Side-chain substitutions at a nanobody interface with an OB-fold protein

The target was a nucleic acid binding OB-fold protein of the tRNA/helicase type from Desulfatibacillum.

Target sequence: MEPEVWEKGCMESDRIRWCEDGRYVKACGRVIIIHTPPTKSGKRVMFITLEDARGLFDVTVFENVSKRCAKIVLSQTVLVVEGVVNRFGLRGVSILARNIRASRRAND

Starting nanobody sequence: DVQLQASGGGSVQAGGSLRLSCVASQNIDFDYESGWYRQVPGSQRERVALIFLGIITYAGSVEGRFTISRDNAKNSIYLQMNNLKPEDSAVYYCRAVDEEIYWGQGTQVTVSS

Structure prediction before any mutation:
């Protein structure tokens, strides 16, 4: 499934992996895993693994965004994510989500 | 908007110690993701110490010598650097993530033989 079939203007996962920290990106993918681990602070953080034609990419969602998009994330197969690249630790890369919506053109 | 202010750098002899401080202008959850990075001119910034979901990890080159800590009441994180070596010379930056990515300005650490 090509990303442009779902949503135009999305950066592919194999390019996202090499983006500099803080770069704003738009990405589209199929939901594979949603994980909400406990945190010491009690703050809820949602981690989503998405898949596009080039592989997997990860998205981090803080509560202020997840309150707006949790229903979409839990109910839709294909998501469009806009946010900034977060490079953490030695090799970790995630999109820190600013907005998440359903793909209007999900033609899987 | 949040500003991070790093301080505490300076010049020391090998084997010496320094303590870096990073103060946030507002409350930040340093337990989600925060840490210290360093950069030598011409190289990429490298992770030195990380707090991620409350778990602390260090780069292998500094483990046992450096200790990250935080004081949420003072909106601060710290890096205690002991047994410093010339290869630790770099500009040190603090970083935190709380809905946004924040970087502090660098503080220079210079370790002479």
């Amino acid at each position: 499934m090509e990303p442009e079939v779902w949503e135009k203007g999305c950066m592919e996962s194999d390019r996202i992996r090499w983006c500099e920290d803080g770069r704003y990106v738009k990405a589209c993918g199929r939901v594979i895993i949603i994980h909400t681990p406990p945190t010491k602070s009690g703050k809820r953080v949602m981690f989503i693994t998405l898949e596009d034609a080039r592989g997997l990419f990860d998205v981090t969602v803080f509560e202020n965004v997840s309150k707006r998009c949790a229903k979409i994330v839990l109910s839709q197969t294909v998501l469009v994510v806009e946010g900034v690249v977060n490079r953490f630790g030695l090799r970790g890369v995630s999109i820190l989500a600013r907005n998440i919506r359903a793909s209007r053109r999900a033609n899987d | 908007d949040v500003q991070l202010q790093a301080s505490g750098g300076g010049s020391v002899q090998a084997g010496g110690s320094l303590r870096l401080s990073c103060v946030a202008s507002q409350n930040i959850d340093f337990d989600y993701e925060s840490g210290w990075y360093r950069q030598v001119p011409g190289s990429q910034r490298e992770r030195v110490a990380l707090i991620f979901l409350g778990i602390i990890t260090y780069a292998g080159s500094v483990e046992g010598r450096f200790t990250i800590s935080r004081d949420n009441a003072k909106n601060s994180i710290y890096l205690q650097m002991n047994n410093l070596k010339p290869e630790d010379s770099a500009v040190y930056y603090c970083r935190a993530v709380d809905e946004e990515i924040y970087w502090g300005q660098g503080t220079q650490v210079t370790v002479s033989s």

All structures and binding changes described here came from a model's prediction of each variant's interface, and none was measured.

R95H, in the binder's CDR3 (numbering is sequential along each chain), was predicted to bind far worse than the starting design. Arg95 had formed a salt bridge with target Asp21 and a hydrogen bond to target Asn86, whereas with histidine the binder could not be placed reliably. Histidine is shorter and mostly uncharged, so it probably could not supply the same reach and charge.

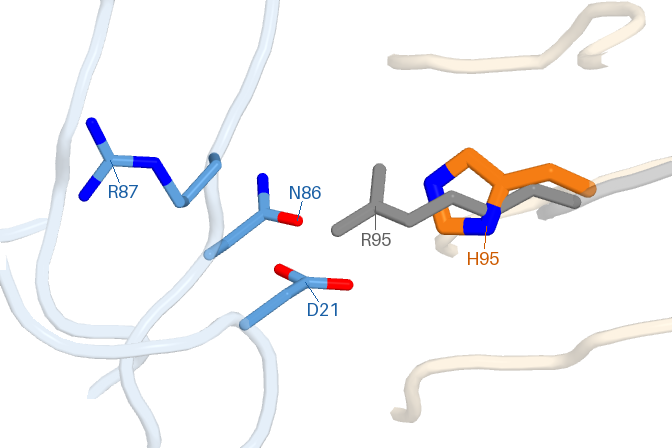
R95H beside target Asp21, Asn86 and Arg87, with the old side chain in gray, the new one in orange and target residues in blue. Dashes in these pictures mark polar contacts in a single prediction; the description keeps to bonds found in a majority of the models.

With G54P+E99M, the modelled interface deteriorated relative to the starting design. In CDR3, Met99 still lay against target Phe62 and Asn64 but lacked the glutamate's hydrogen bond to Asn64, and a backbone hydrogen bond to target Arg98 also disappeared. In CDR2, Pro54 lost the glycine's faint contact with target Lys40. Binder Arg70 no longer sat near that like-charged lysine, but any relief was apparently outweighed by the missing bonds or by proline's backbone restraint.

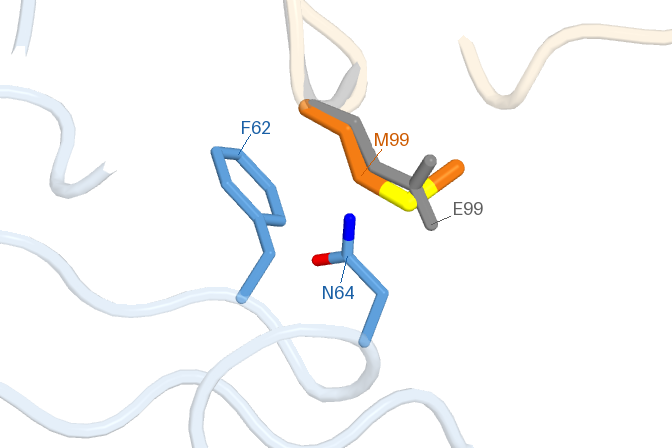
E99M with target Phe62 and Asn64.

The CDR3 substitution E100D was predicted to be neutral and was not kept. Aspartate preserved the salt bridge with target Arg98, suggesting that this pairing tolerated an acid one carbon shorter.

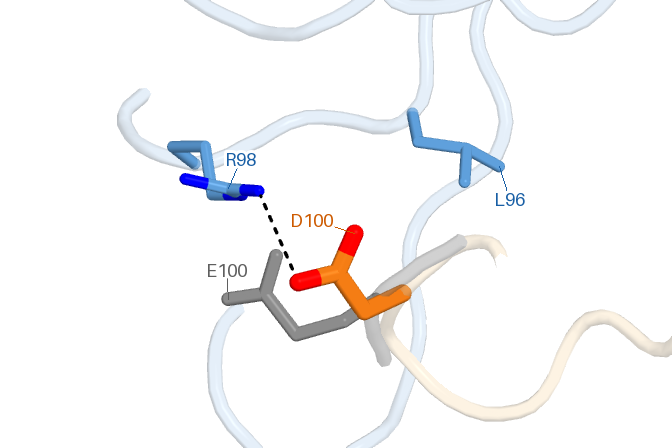
E100D with target Leu96 and Arg98.

V97I, also in CDR3, underperformed the starting design in silico. Valine had rested against target Phe62 and Leu96. Isoleucine kept Phe62 but exchanged the nonpolar Leu96 for the polar Asn86, and binder Phe52 lost its contact with target Phe88. The extra carbon may have shifted an already snug fit.

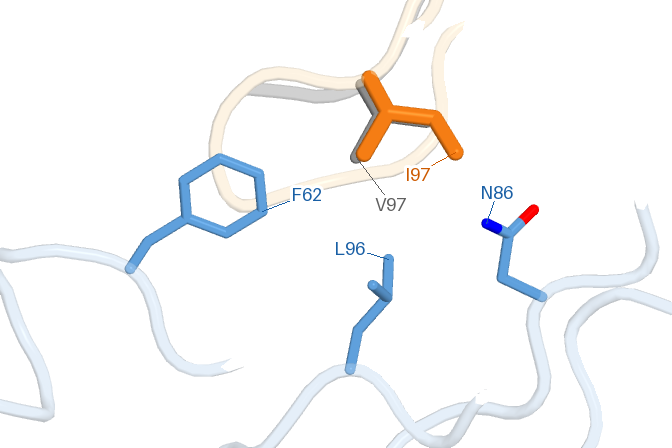
V97I among target Phe62, Asn86 and Leu96.

Predicted binding was about the same with I101L, which was not retained. This CDR3 side chain moved from target Asn86 and Leu96 to Asp21. Binder Tyr37 gained contact with target Phe88 and a hydrogen bond to its backbone, and binder Leu50 met target Leu90. Meanwhile, binder Arg47 and Phe52 let go of target Gly89 and Phe88, respectively, so gains and losses may have cancelled.

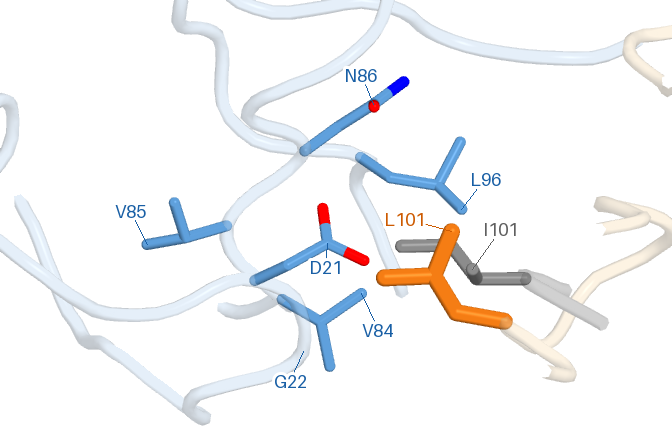
I101L with target Asp21, Val84, Asn86 and Leu96.

R95K performed on a par with the starting design in silico, so arginine stayed. Lysine maintained the salt bridge with target Asp21 and the hydrogen bond to target Asn86. It added a bond to the backbone of target Arg87, and binder Tyr32 gained one to target Thr60, without evident benefit. Set beside histidine, this suggested that position 95 needed a long, positively charged side chain.

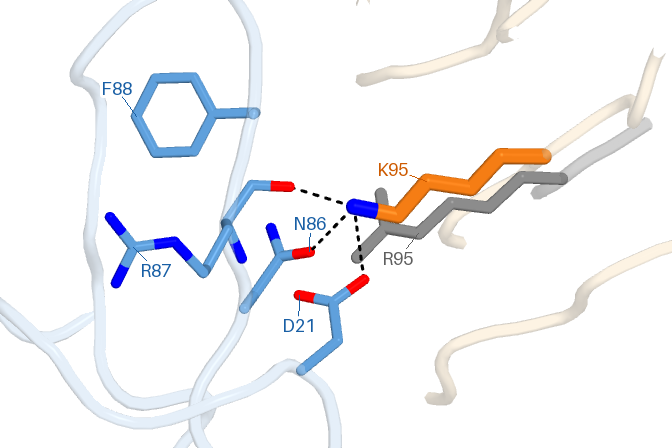
R95K near target Asp21, Asn86, Arg87 and Phe88.

Y32N+G54W was predicted to weaken binding. In CDR1, Tyr32 had lain against target Phe47 and Phe62, while the small, polar asparagine reached only Phe62. In CDR2, Trp54 settled against target Thr39 and Lys40, where glycine had only grazed the lysine. Removing a ring from an aromatic patch was a plausible cost, although the bulky tryptophan could also have contributed.

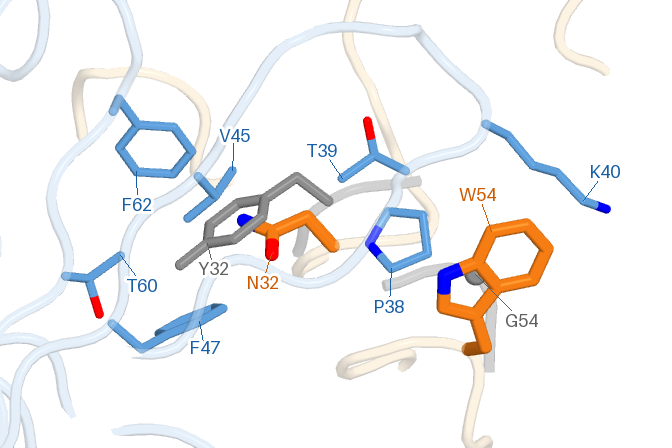
Y32N+G54W with target Thr39, Lys40, Phe47 and Phe62.

The modelled interface deteriorated sharply with I101V. Isoleucine had contacted target Asn86 and Leu96, both on strands, but the valine variant had no dependable binding arrangement. Since leucine had been tolerated, valine may have been too short to fill this site, though there were no reliable contacts to confirm that.

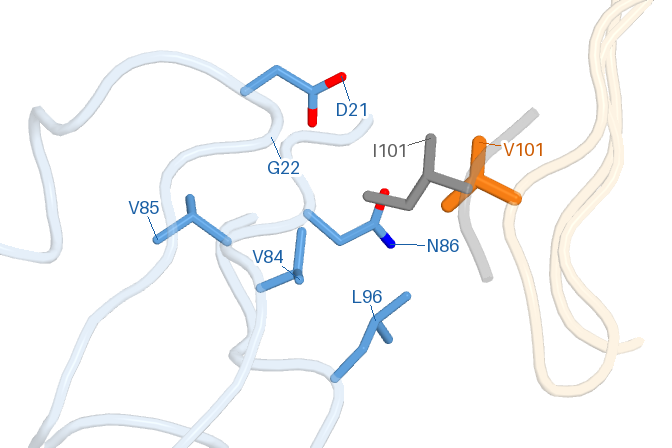
I101V with target Val84, Asn86 and Leu96.

E100Q left predicted binding essentially unchanged and was not adopted. The salt bridge with target Arg98 gave way to a glancing contact from the neutral glutamine. The charge at binder position 100 therefore seemed dispensable, as can happen when an ion pair barely repays the cost of displacing water.

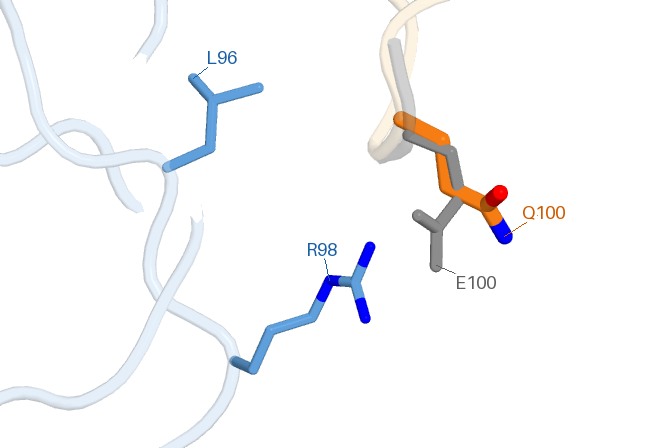
E100Q beside target Leu96 and Arg98.

In CDR1, D29T was predicted to be neutral, and the starting design remained the best design so far. Aspartate had touched and hydrogen-bonded to target Ser41, whereas threonine only brushed target Lys43. Binder Arg70 was also no longer close to target Lys40, and reduced repulsion may have offset the lost bond.

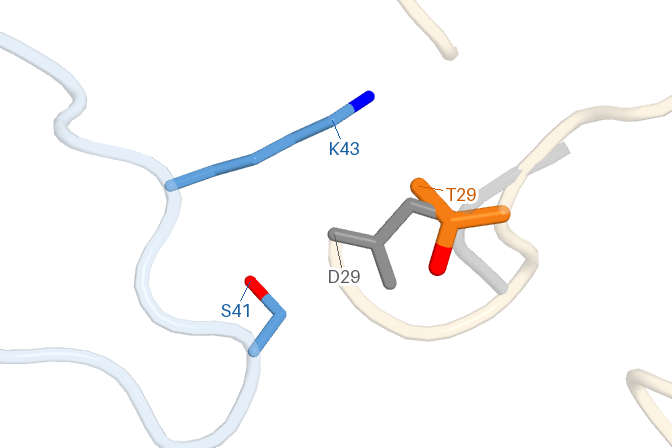
D29T with target Ser41 and Lys43.

The variant L53A+E100D was predicted to bind worse. Asp100 kept the salt bridge with target Arg98, while Ala53 in CDR2 lost the leucine's marginal contact with target Phe47. Because E100D alone had been neutral, L53A was the likelier cause, although so faint a contact did not fully explain the decline.

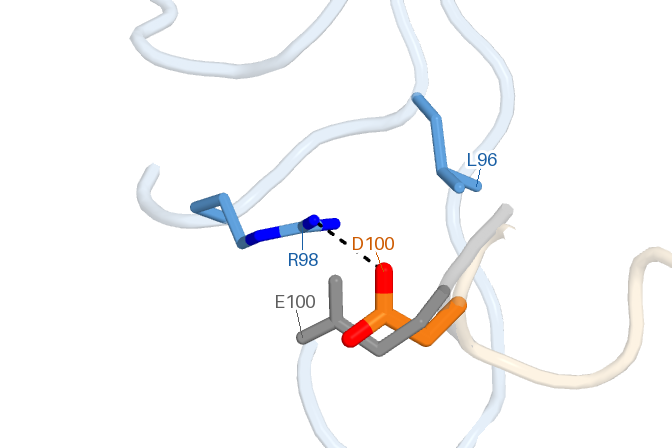
E100D next to target Leu96 and Arg98.

R95H+I101Y underperformed by a wide margin in silico. No trustworthy arrangement replaced the one in which binder Arg95 had engaged target Asp21 and Asn86, and binder Ile101 had met target Asn86 and Leu96. R95H alone had done comparable harm, so the tyrosine's effect could not be judged.

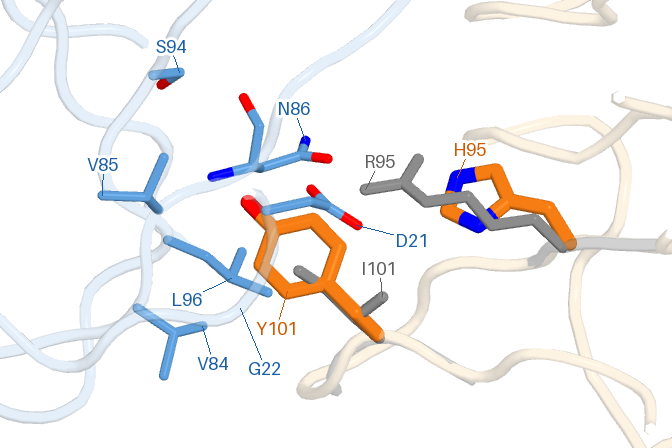
R95H+I101Y laid onto the earlier design's pose, with target Asp21, Val84, Asn86 and Leu96.

With L53F+E99S, the modelled interface neither improved nor deteriorated appreciably, and the pair was set aside. Phe53 nestled against target Val45 and Phe47, where leucine had hardly reached Phe47, and binder Tyr32 gained contact with target Lys43. Ser99 lost the glutamate's hydrogen bonds and only skimmed target Phe62, Asn64 and Leu96. Better nonpolar packing in CDR2 may have balanced a loss in CDR3, or both changes may have mattered little.

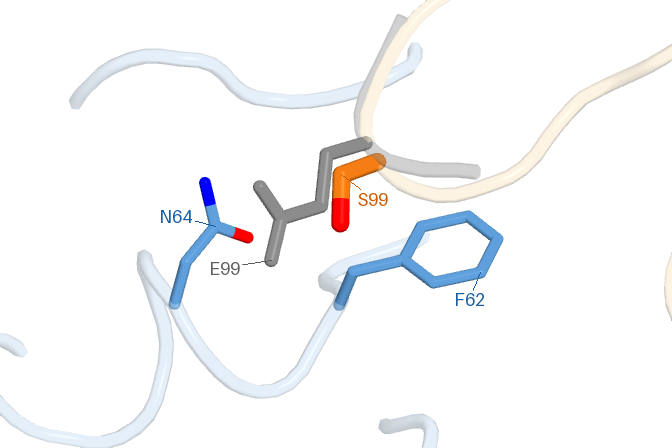
E99S with target Phe62 and Asn64.

E33Q, in CDR1, outperformed the starting design in silico and became the best design so far. Glutamine retained the hydrogen bond to target Asn86 and the contact with target Phe88, and added a hydrogen bond to the backbone of target Arg87. Binder Tyr32 also bonded to target Thr60. Unlike a carboxylate, an amide can donate hydrogen bonds, and it is less costly to bury. Similar new bonds had accompanied R95K without benefit, so removing the charge may have been an important part of the gain.

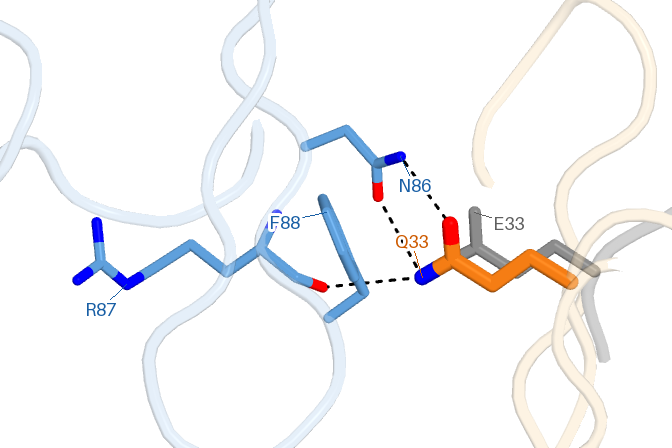
E33Q beside target Asn86, Arg87 and Phe88.

Added to the E33Q design, Y32F+F52Y was predicted to strengthen binding, and both substitutions were carried forward. Lacking a hydroxyl, Phe32 gave up target Thr60 and lay against target Val45, Phe47 and Phe62, a nonpolar patch that plausibly suited a plain ring. In CDR2, Tyr52 stayed against target Phe88. Elsewhere, binder Asp31 met target Lys40, and binder Ile101 met target Val84. Binder Gln33 and Leu53 lost their packing with target Phe88 and Phe47, respectively, and binder Arg95 lost a hydrogen bond to the backbone of target Arg87. Neither substitution was tested alone, so the credit belonged to the pair.

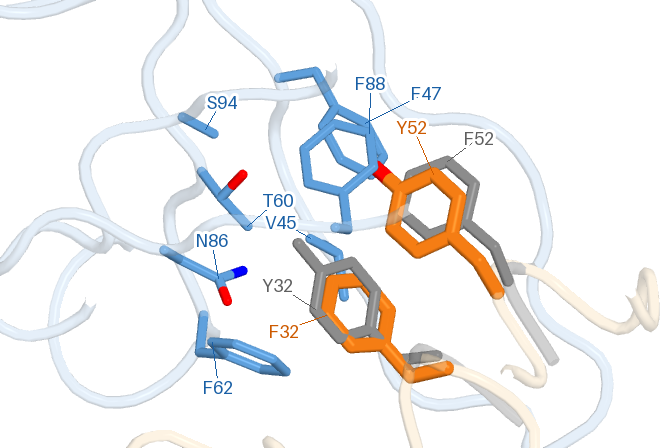
Y32F+F52Y with target Val45, Phe47, Thr60, Phe62 and Phe88.

Against this new best design so far, I101F was predicted to be strongly deleterious. Phenylalanine kept the isoleucine's contacts with target Val84 and Asn86 and added Leu96. However, binder Arg95 lost its hydrogen bond to target Asn86, and binder Val97 came away from target Phe62. The larger ring appeared to fit at the expense of its CDR3 neighbours.

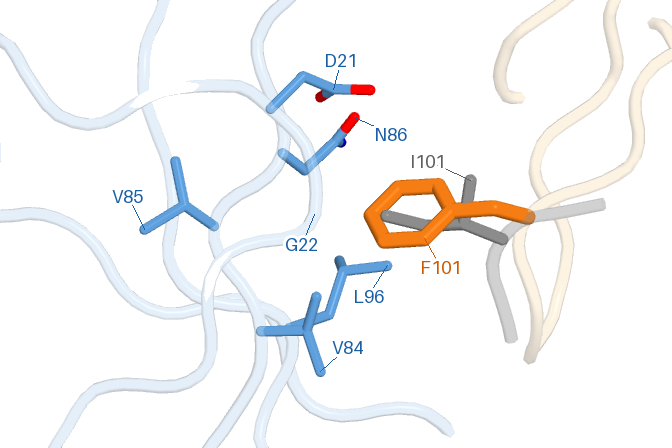
I101F among target Val84, Asn86 and Leu96.

I101H was predicted to bind much worse than the best design so far. Histidine remained against target Asn86 and hydrogen-bonded to target Asp21 and the Val85 backbone, while binder Arg95 regained its bond to the target Arg87 backbone. Yet position 101 left target Val84, and binder Phe32 and Val97 parted from target Val45 and Phe62, respectively. The new polar bonds apparently could not replace the nonpolar fit.

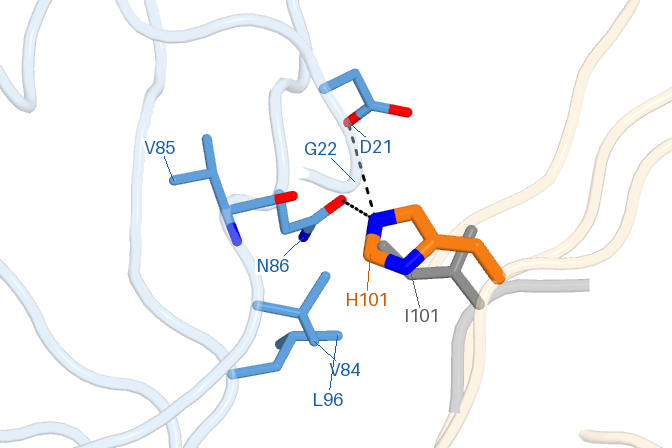
I101H with target Asp21, Val84, Val85 and Asn86.

The best design overall carried Y32F+E33Q+F52Y. Its interface was modelled with confidence, and it was predicted to bind far better than the starting design.

Final nanobody sequence: DVQLQASGGGSVQAGGSLRLSCVASQNIDFDFQSGWYRQVPGSQRERVALIYLGIITYAGSVEGRFTISRDNAKNSIYLQMNNLKPEDSAVYYCRAVDEEIYWGQGTQVTVSS

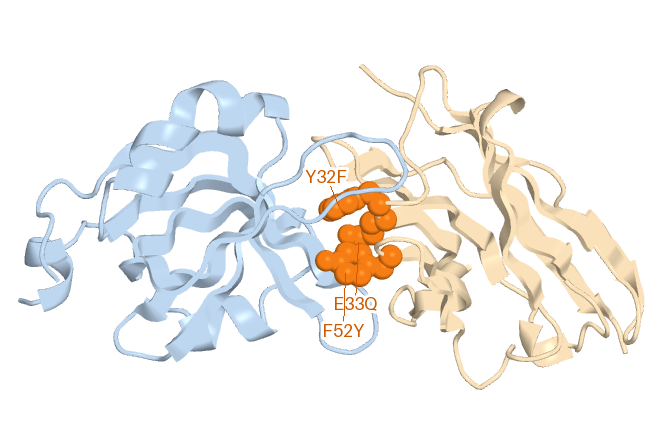
The final complex, with the target in pale blue, the binder in pale orange and the side chains changed by Y32F+E33Q+F52Y as orange spheres.

For this target, the predictions favored a closely fitted CDR3. Binder position 95 called for arginine or lysine to engage target Asp21 and Asn86. Valine was preferred to isoleucine at 97, beside target Phe62, and position 101 was best served by isoleucine or leucine. In CDR1 and CDR2, they favored a neutral amide at 33, facing target Asn86 and the Arg87 backbone, together with the pairing of phenylalanine at 32 on the target's Val45, Phe47 and Phe62 patch and tyrosine at 52 on target Phe88.

The acids at binder positions 29 and 100 could be replaced at little predicted cost. The clearest things to avoid were histidine at 95 and valine, phenylalanine or histidine at 101, even where they added contacts. Y32N, L53A, G54P, G54W and E99M also warranted caution, although each was tested only as part of a pair.